Q: The target is a cytoplasmic protein from Bacteroidota, possibly just one domain of it.

Target sequence: MEDAPMPDEKVFMDILTMKMPFGKYRDTPLKKLPVSYLEWFARKGFPKGYIGILLQALYEIRINGISLPGDNKY

Starting nanobody, numbered sequentially like the target: QVQLVETGGGLVQPGGSLKLSCAASGSILSRSVVGWYRQAPGKQRELVATMIGANKTLSEDSVKGRFTISRDNAKNTVYLQMNSLKPEDTAVYYCNAMRFSGGLQAYWGQGTQVTVSS

In silico complex, binder last:
């Protein structure tokens, strides 16, 4: 049974699969960004647009202690 | 106010099966990334399986082929079918739901104990 992807599904999948498009960690998978880098964005402000939505969601996942698929590999 | 309640845990012999249920008090599960986590004594809580969309699931290697996550949106319930249980599966199992609406909203149940022992 197929349904259209929900907005939450797309956000979660993009966090797992996308890379940072700019800055110090350009081309680094989003899920591998240091929490300290995300904290810096939280203080300064997340980028506008979709990448900012992804970075904020990732930050909140990390500070809530929620494991992502594949986290146990390290 | 959303509440998640896990049921179906218990004591089972190795090789046995259990089906866990996670009931939600609202219709949150149809719009959420849902998952099962477990925490054994002295260990960190770990992801077991997640259902990201209607047909998209991910499972950790240690349970792949043995555990199946499913969802019944009409009943606002998520299930974990656990087969071929091993003593290493002994843990408290937690249901989790996540939504990304202006920020993360995460909900946890209280957990249900699963014990696999002779």
């Amino acid at each position: 049974m197929e349904d259209a992807p929900m907005p939450d599904e797309k956000v979660f999948m993009d966090i797992l699969t996308m890379k940072m498009p700019f800055g110090k960690y350009r081309d680094t998978p989003l899920k591998k960004l240091p929490v300290s880098y995300l904290e810096w964005f939280a203080r300064k402000g997340f980028p506008k647009g979709y990448i900012g939505i992804l970075l904020q969601a990732l930050y909140e996942i990390r500070i809530n202690g929620i494991s992502l698929p594949g986290d146990n590999k390290y | 106010q959303v509440q998640l309640v896990e049921t179906g845990g218990g004591l089972v012999q190795p090789g046995g099966s259990l089906k866990l249920s996670c009931a939600a008090s609202g219709s949150i599960l149809s719009r959420s990334v849902v998952g099962w986590y477990r925490q054994a004594p002295g260990k960190q809580r770990e992801l077991v399986a997640t259902m990201i969309g209607a047909n998209k699931t991910l499972s950790e290697d240690s349970v792949k082929g043995r555990f199946t996550i499913s969802r019944d949106n009409a009943k606002n319930t998520v299930y974990l079918q656990m087969n071929s249980l091993k003593p290493e599966d002994t843990a408290v199992y937690y249901c989790n739901a996540m939504r990304f609406s202006g920020g993360l909203q995460a909900y946890w149940g209280q957990g249900t104990q699963v014990t696999v022992s002779s």

A: All structures and binding effects here are model predictions, and experiments might show something different.

Q: What happens when the nanobody takes N55→A in CDR2 and F100→D in CDR3?

A: The variant is expected to be a much weaker binder, so the starting sequence remains the working design. N55 only grazes target E2, whereas F100 lies against target D8, V11, F12, A57 and I61. The model cannot place the variant reliably. Putting a charge in that mostly hydrophobic patch is the likelier cause, though neither swap is tried alone.

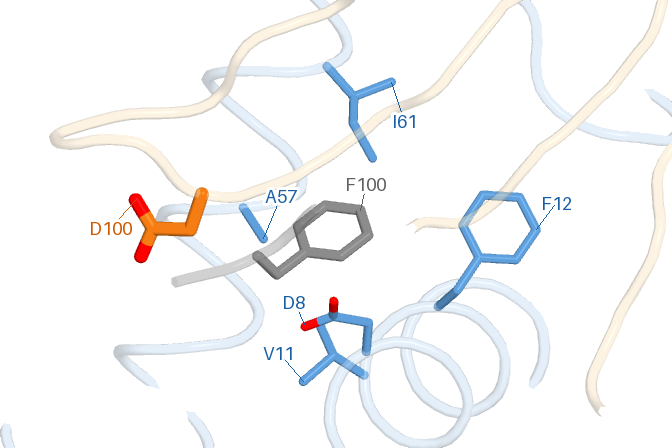
F100→D, laid onto the earlier design's pose, with the old side chain gray, the new one orange and target D8, V11, F12, A57 and I61 blue. Here and below, any dashes link polar atoms that lie close in one sampled model; the description keeps to bonds found in a majority of the models.

Q: What about S32→G in CDR1?

A: This is predicted to stabilize the complex greatly, and it becomes the working design. Serine only skims target M6, while glycine's backbone hydrogen-bonds to target E9. Neighboring R31 gains a salt bridge to that glutamate and a hydrogen bond to the backbone of target A4. Glycine's flexibility may let the loop settle closer.

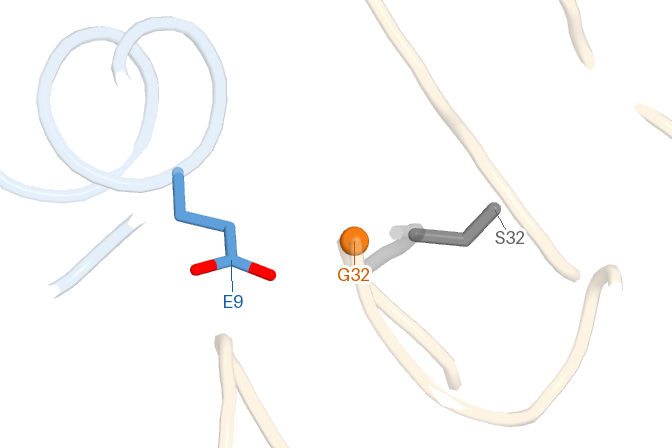
S32→G beside target E9.

Q: And L104→G in CDR3?

A: By the model, it is far less likely to bind, and the swap is dropped. Leucine rests against target F12, E60, I61 and N64, with a backbone hydrogen bond to E60. With glycine, no reliable pose emerges, suggesting that the side chain anchors CDR3 against this helical surface.

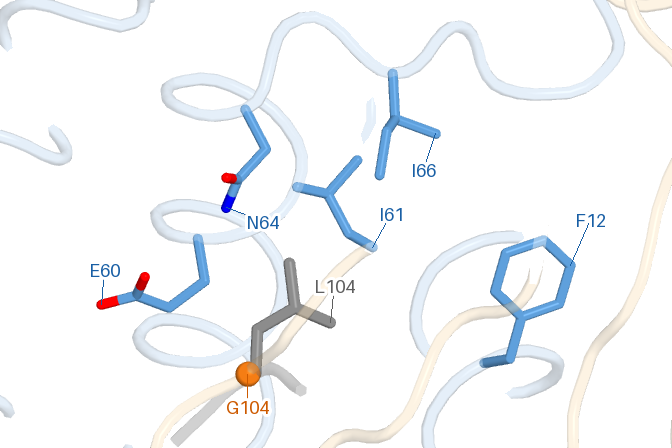
L104→G with target F12, E60, I61, N64 and I66.

Q: How does I52→H in CDR2 fare with F100→T?

A: A much weaker binder is expected, so neither is kept. I52 touches target E9 and M13, and F100 now meets target F12, Q56 and A57. The variant's placement is uncertain. Both swaps make a hydrophobic contact more polar, and either could be responsible.

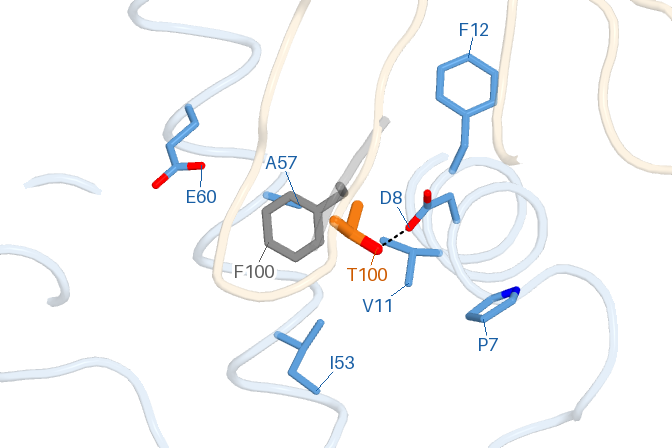
F100→T among target residues including D8, V11, F12 and A57.

Q: Suppose G32→K comes with G103→Y in CDR3?

A: The pair is predicted to destabilize the complex severely and is set aside. Lysine finds no lasting contact, and the bonds from binder positions 31 and 32 to target E9 disappear. Tyrosine merely brushes target E60, as glycine did. One or both positions may need glycine's small size or flexibility.

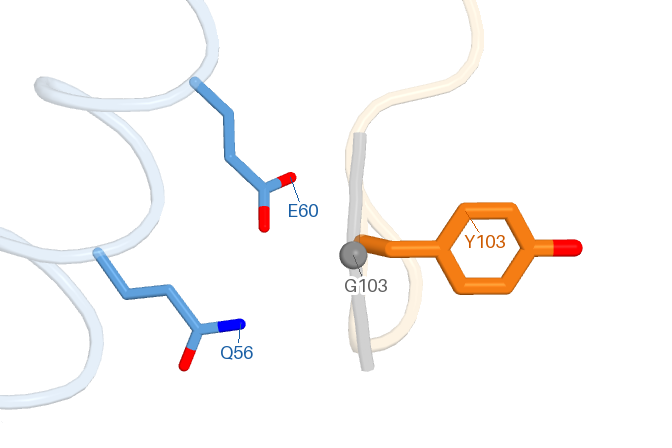
G103→Y near target Q56 and E60.

Q: What does R99→T in CDR3 do?

A: It is less likely to bind, by the model, and R99 stays. Arginine forms a salt bridge with target D8, which threonine can touch but cannot match in charge. R31 and G32 also lose their bonds to target E9. Framework R71 picks up that glutamate, apparently without making up the loss.

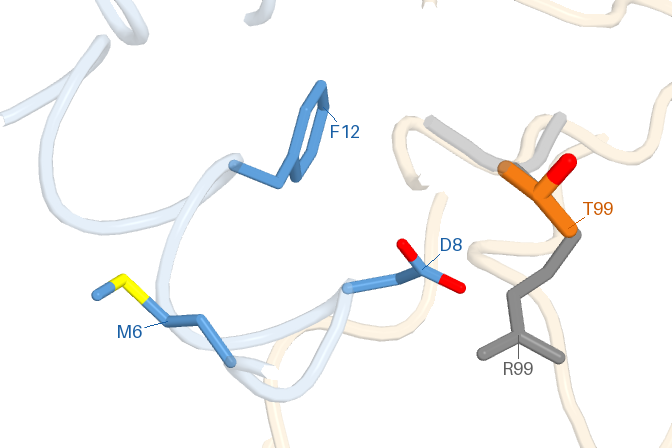
R99→T with target M6, D8 and F12.

Q: And G53→S in CDR2?

A: The variant is expected to be a weaker binder, so glycine is retained. Serine presses against target E9, which glycine hardly reaches, while R31 loses its hold on target A4, M6 and E9. Even a small side chain here may crowd the surroundings of that glutamate.

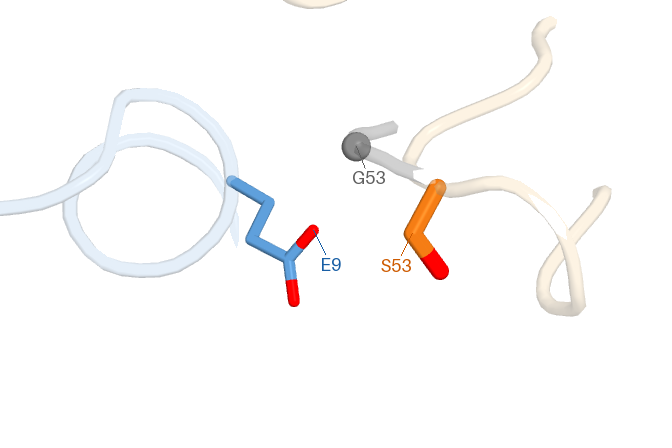
G53→S beside target E9.

Q: What comes of F100→G with L104→P?

A: Binding becomes far less likely, by the model, and both are discarded. These two CDR3 side chains cover target F12, A57, I61 and their neighbors, and the variant has no dependable pose. Glycine removes the ring, while proline restricts the loop and lacks the backbone NH that can donate a hydrogen bond. Either might be enough.

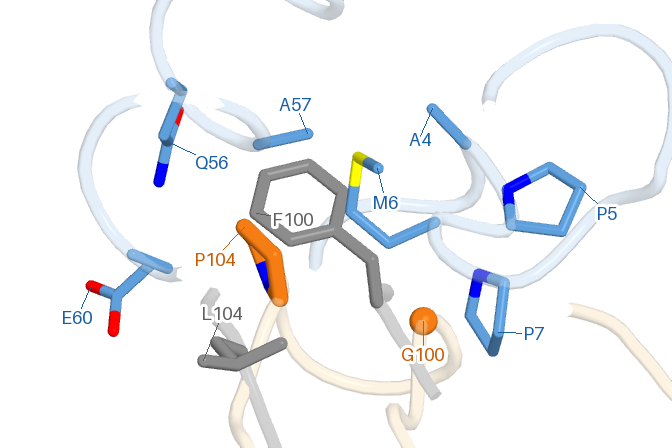
L104→P and F100→G with target residues including Q56, A57 and E60.

Q: How about T50→K and G53→F, both in CDR2?

A: They are predicted to destabilize the complex greatly, leaving the working design unchanged. T50 and G53 make only glancing contact with target P69 and E9, respectively. The model cannot settle on a placement for the variant, perhaps because there is little room for larger side chains.

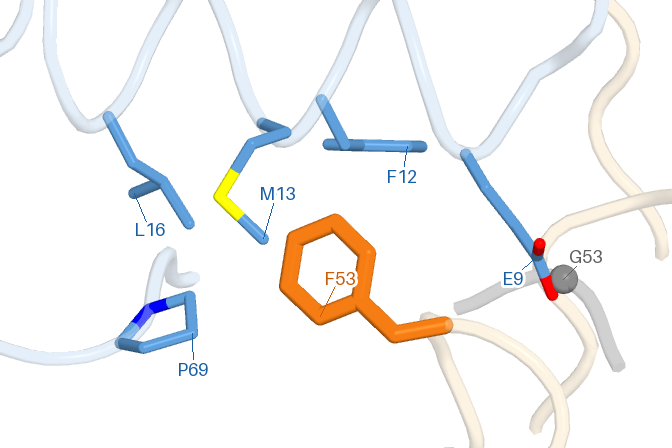
G53→F with target E9, F12, M13, L16 and P69.

Q: What about K56→R in CDR2?

A: It is expected to bind about as well, and lysine stays. Both residues lie against target M13, plausibly through the hydrocarbon stretch that their side chains share.

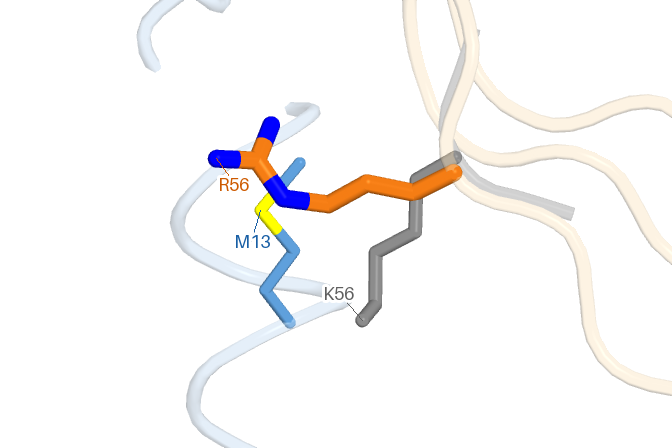
K56→R beside target M13.

Q: And R31→K together with R99→K?

A: This variant is expected to be a far weaker binder and is not kept. K31 holds none of arginine's contacts with target A4, M6 and E9, and K99 only grazes target D8, without the salt bridge. Charge alone seems insufficient in at least one position, where arginine's reach and multiple hydrogen-bond donors may matter.

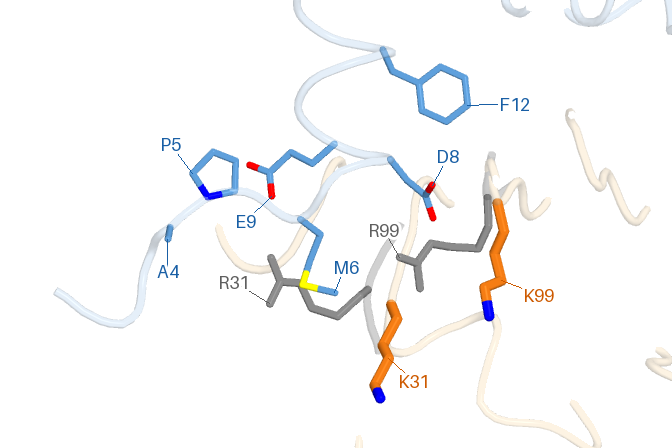
R31→K and R99→K with target A4, M6, D8 and E9.

Q: What follows from R31→I and V33→A in CDR1?

A: The model makes binding less likely, so both are dropped. Isoleucine gives up the salt bridge to target E9 and scarcely reaches target D8. Alanine still touches target F12, as valine did. G32's hydrogen bond moves from target E9 to D8, and R99 loses its salt bridge, so the cost may come from a wider rearrangement.

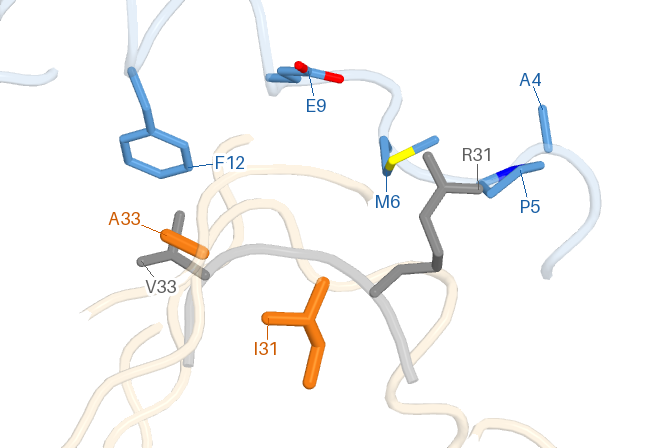
R31→I and V33→A with target A4, M6, E9 and F12.

Q: How does G53→N do alongside F100→N?

A: Strong destabilization of the complex is predicted, and the working design stands. The variant cannot be placed reliably. One asparagine adds bulk near target E9, and the other replaces the ring against target F12 and A57 with a polar group. Both could contribute.

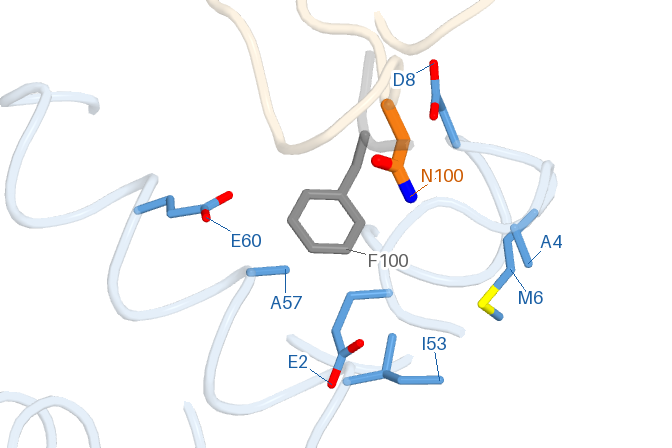
F100→N with target residues including M6, D8, A57 and E60.

Q: What about I52→P and L58→I in CDR2?

A: The result is expected to be a stronger binder and becomes the working design. Proline contacts target F12 and M13, where isoleucine met E9 and M13. I58 keeps leucine's contact with target P69 and adds M13, while T50 also reaches target F12. R31 loses its bonds to target A4 and E9, so closer hydrophobic packing seems to outweigh them. The swaps' separate shares are unknown.

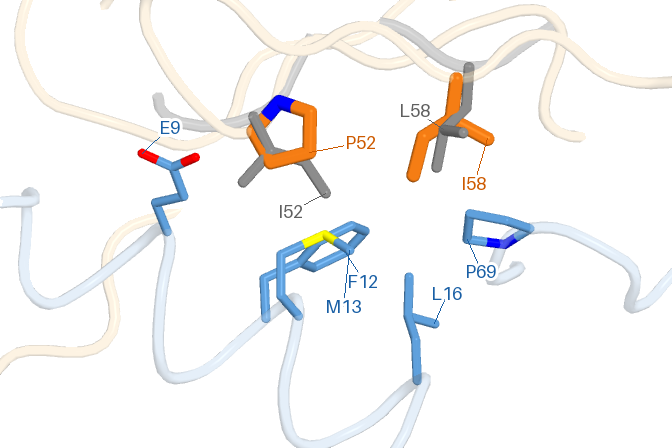
I52→P and L58→I with target E9, F12, M13, L16 and P69.

Q: And G53→R with L104→Y?

A: By the model, this variant is far less likely to bind, so it is set aside. Arginine gains a salt bridge with target E9. Tyrosine meets target A57, E60 and I61 but lacks leucine's backbone hydrogen bond to E60, and M98 loses target I66. The added bulk may shift the loops at a cost the salt bridge cannot repay.

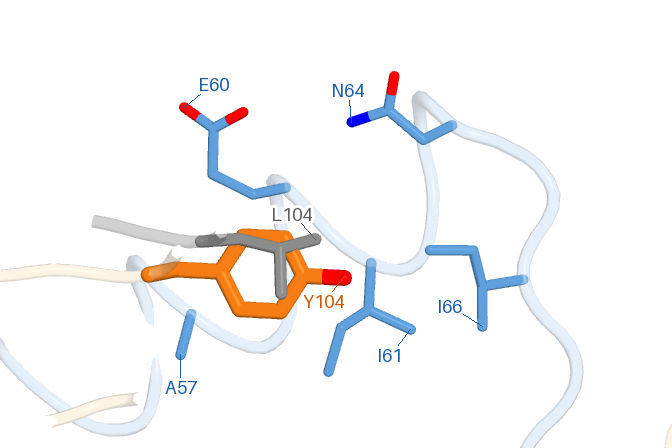
L104→Y with target A57, E60, I61, N64 and I66.

Q: What happens with R31→W and F100→Y?

A: Together they are predicted to destabilize the complex severely, and neither carries forward. R31 by now only skims target D8, and tryptophan makes no consistent contact. Tyrosine keeps the backbone hydrogen bond to target D8 and the contact with A57, but loses target V11, F12 and I61. Its hydroxyl may suit that patch poorly, though tryptophan could share the blame.

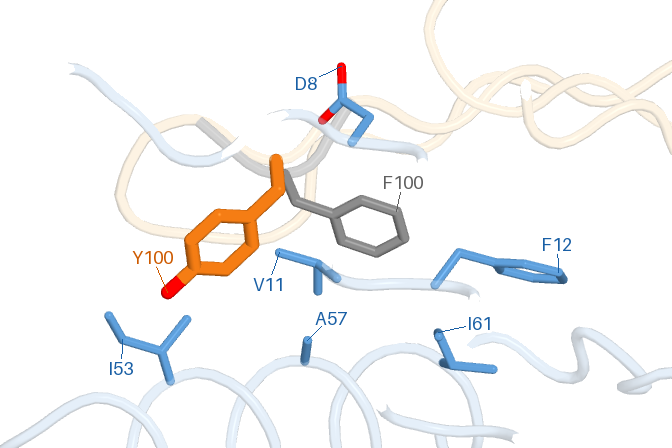
F100→Y with target D8, V11, F12, A57 and I61.

Q: How about G32→V with F100→H?

A: A much weaker binder is expected, so both are discarded. Valine loses glycine's faint contact with target D8. Histidine keeps the backbone bond to D8 and touches target M6 and A57, but leaves V11, F12 and I61. R99's salt bridge also goes. A more polar ring, a stiffer CDR1 or both could explain it.

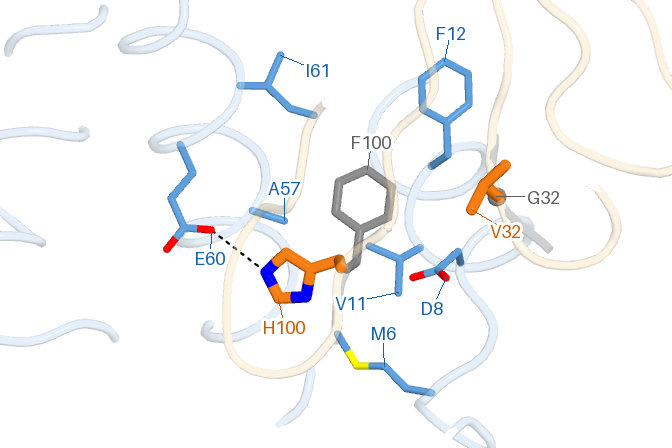
F100→H and G32→V with target residues including M6, D8, F12 and A57.

Q: And K56→R with S101→T in CDR3?

A: The variant is about as likely to bind, by the model, and the working design stays. Arginine keeps the contact with target M13 and adds a salt bridge to target E9, while threonine, like serine, just brushes target D8. The contacts do not explain why the new bridge brings no gain.

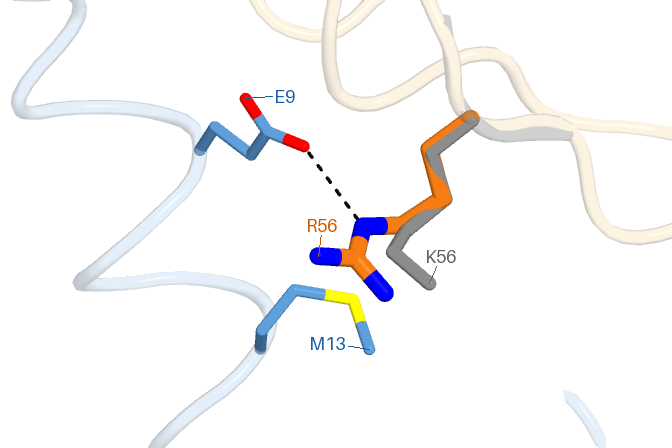
K56→R with target E9 and M13.

Q: What about R31→M with M98→L in CDR3?

A: The pair is predicted to stabilize the complex and joins the working design. Methionine at 31 has no lasting contact, but arginine had little left to lose. Leucine at 98 touches target F12 and I66, as methionine did. Its less flexible side chain might fit better, but the contacts do not account for the gain or separate the swaps.

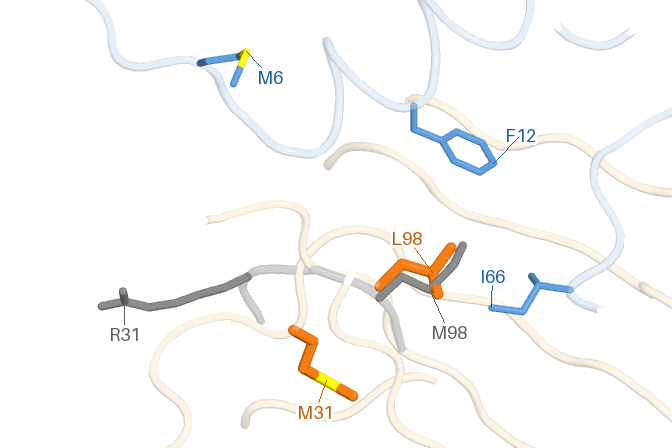
M98→L and R31→M with target M6, F12 and I66.

Q: Which design comes out best overall?

A: The one carrying R31→M, S32→G, I52→P, L58→I and M98→L. It is expected to be a much stronger binder than the start, and the model is confident of its interface.

Its sequence: QVQLVETGGGLVQPGGSLKLSCAASGSILSMGVVGWYRQAPGKQRELVATMPGANKTISEDSVKGRFTISRDNAKNTVYLQMNSLKPEDTAVYYCNALRFSGGLQAYWGQGTQVTVSS

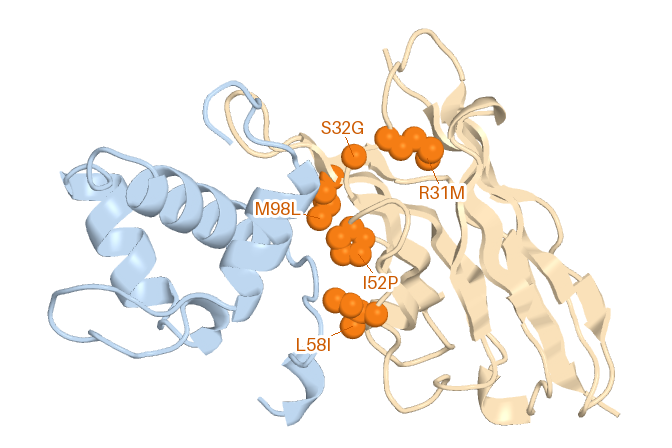
The whole final complex, with the target pale blue, the binder pale orange and side chains that differ from the start as orange spheres.

Q: What does this target want from a binder?

A: The predictions favor close hydrophobic packing around target F12, supplied by binder V33, T50, P52, L98 and F100. Binder P52, K56 and I58 cover target M13, while framework Y37 and L47 help hold the target's I66–P69 loop.

In CDR3, they favor phenylalanine at 100 and leucine at 104, both against target I61, with backbone hydrogen bonds to target D8 and E60, respectively. Every variant replacing either is predicted to bind much more weakly, though only L104→G is tried alone. Arginine is preferred at 99 to pair with target D8, and lysine or arginine serves at 56.

The predictions also favor glycine at 32 and 53, so avoid adding bulk there, and avoid small or polar replacements at 100 and 104. Salt bridges to target E9 appear optional, since the best design does without them.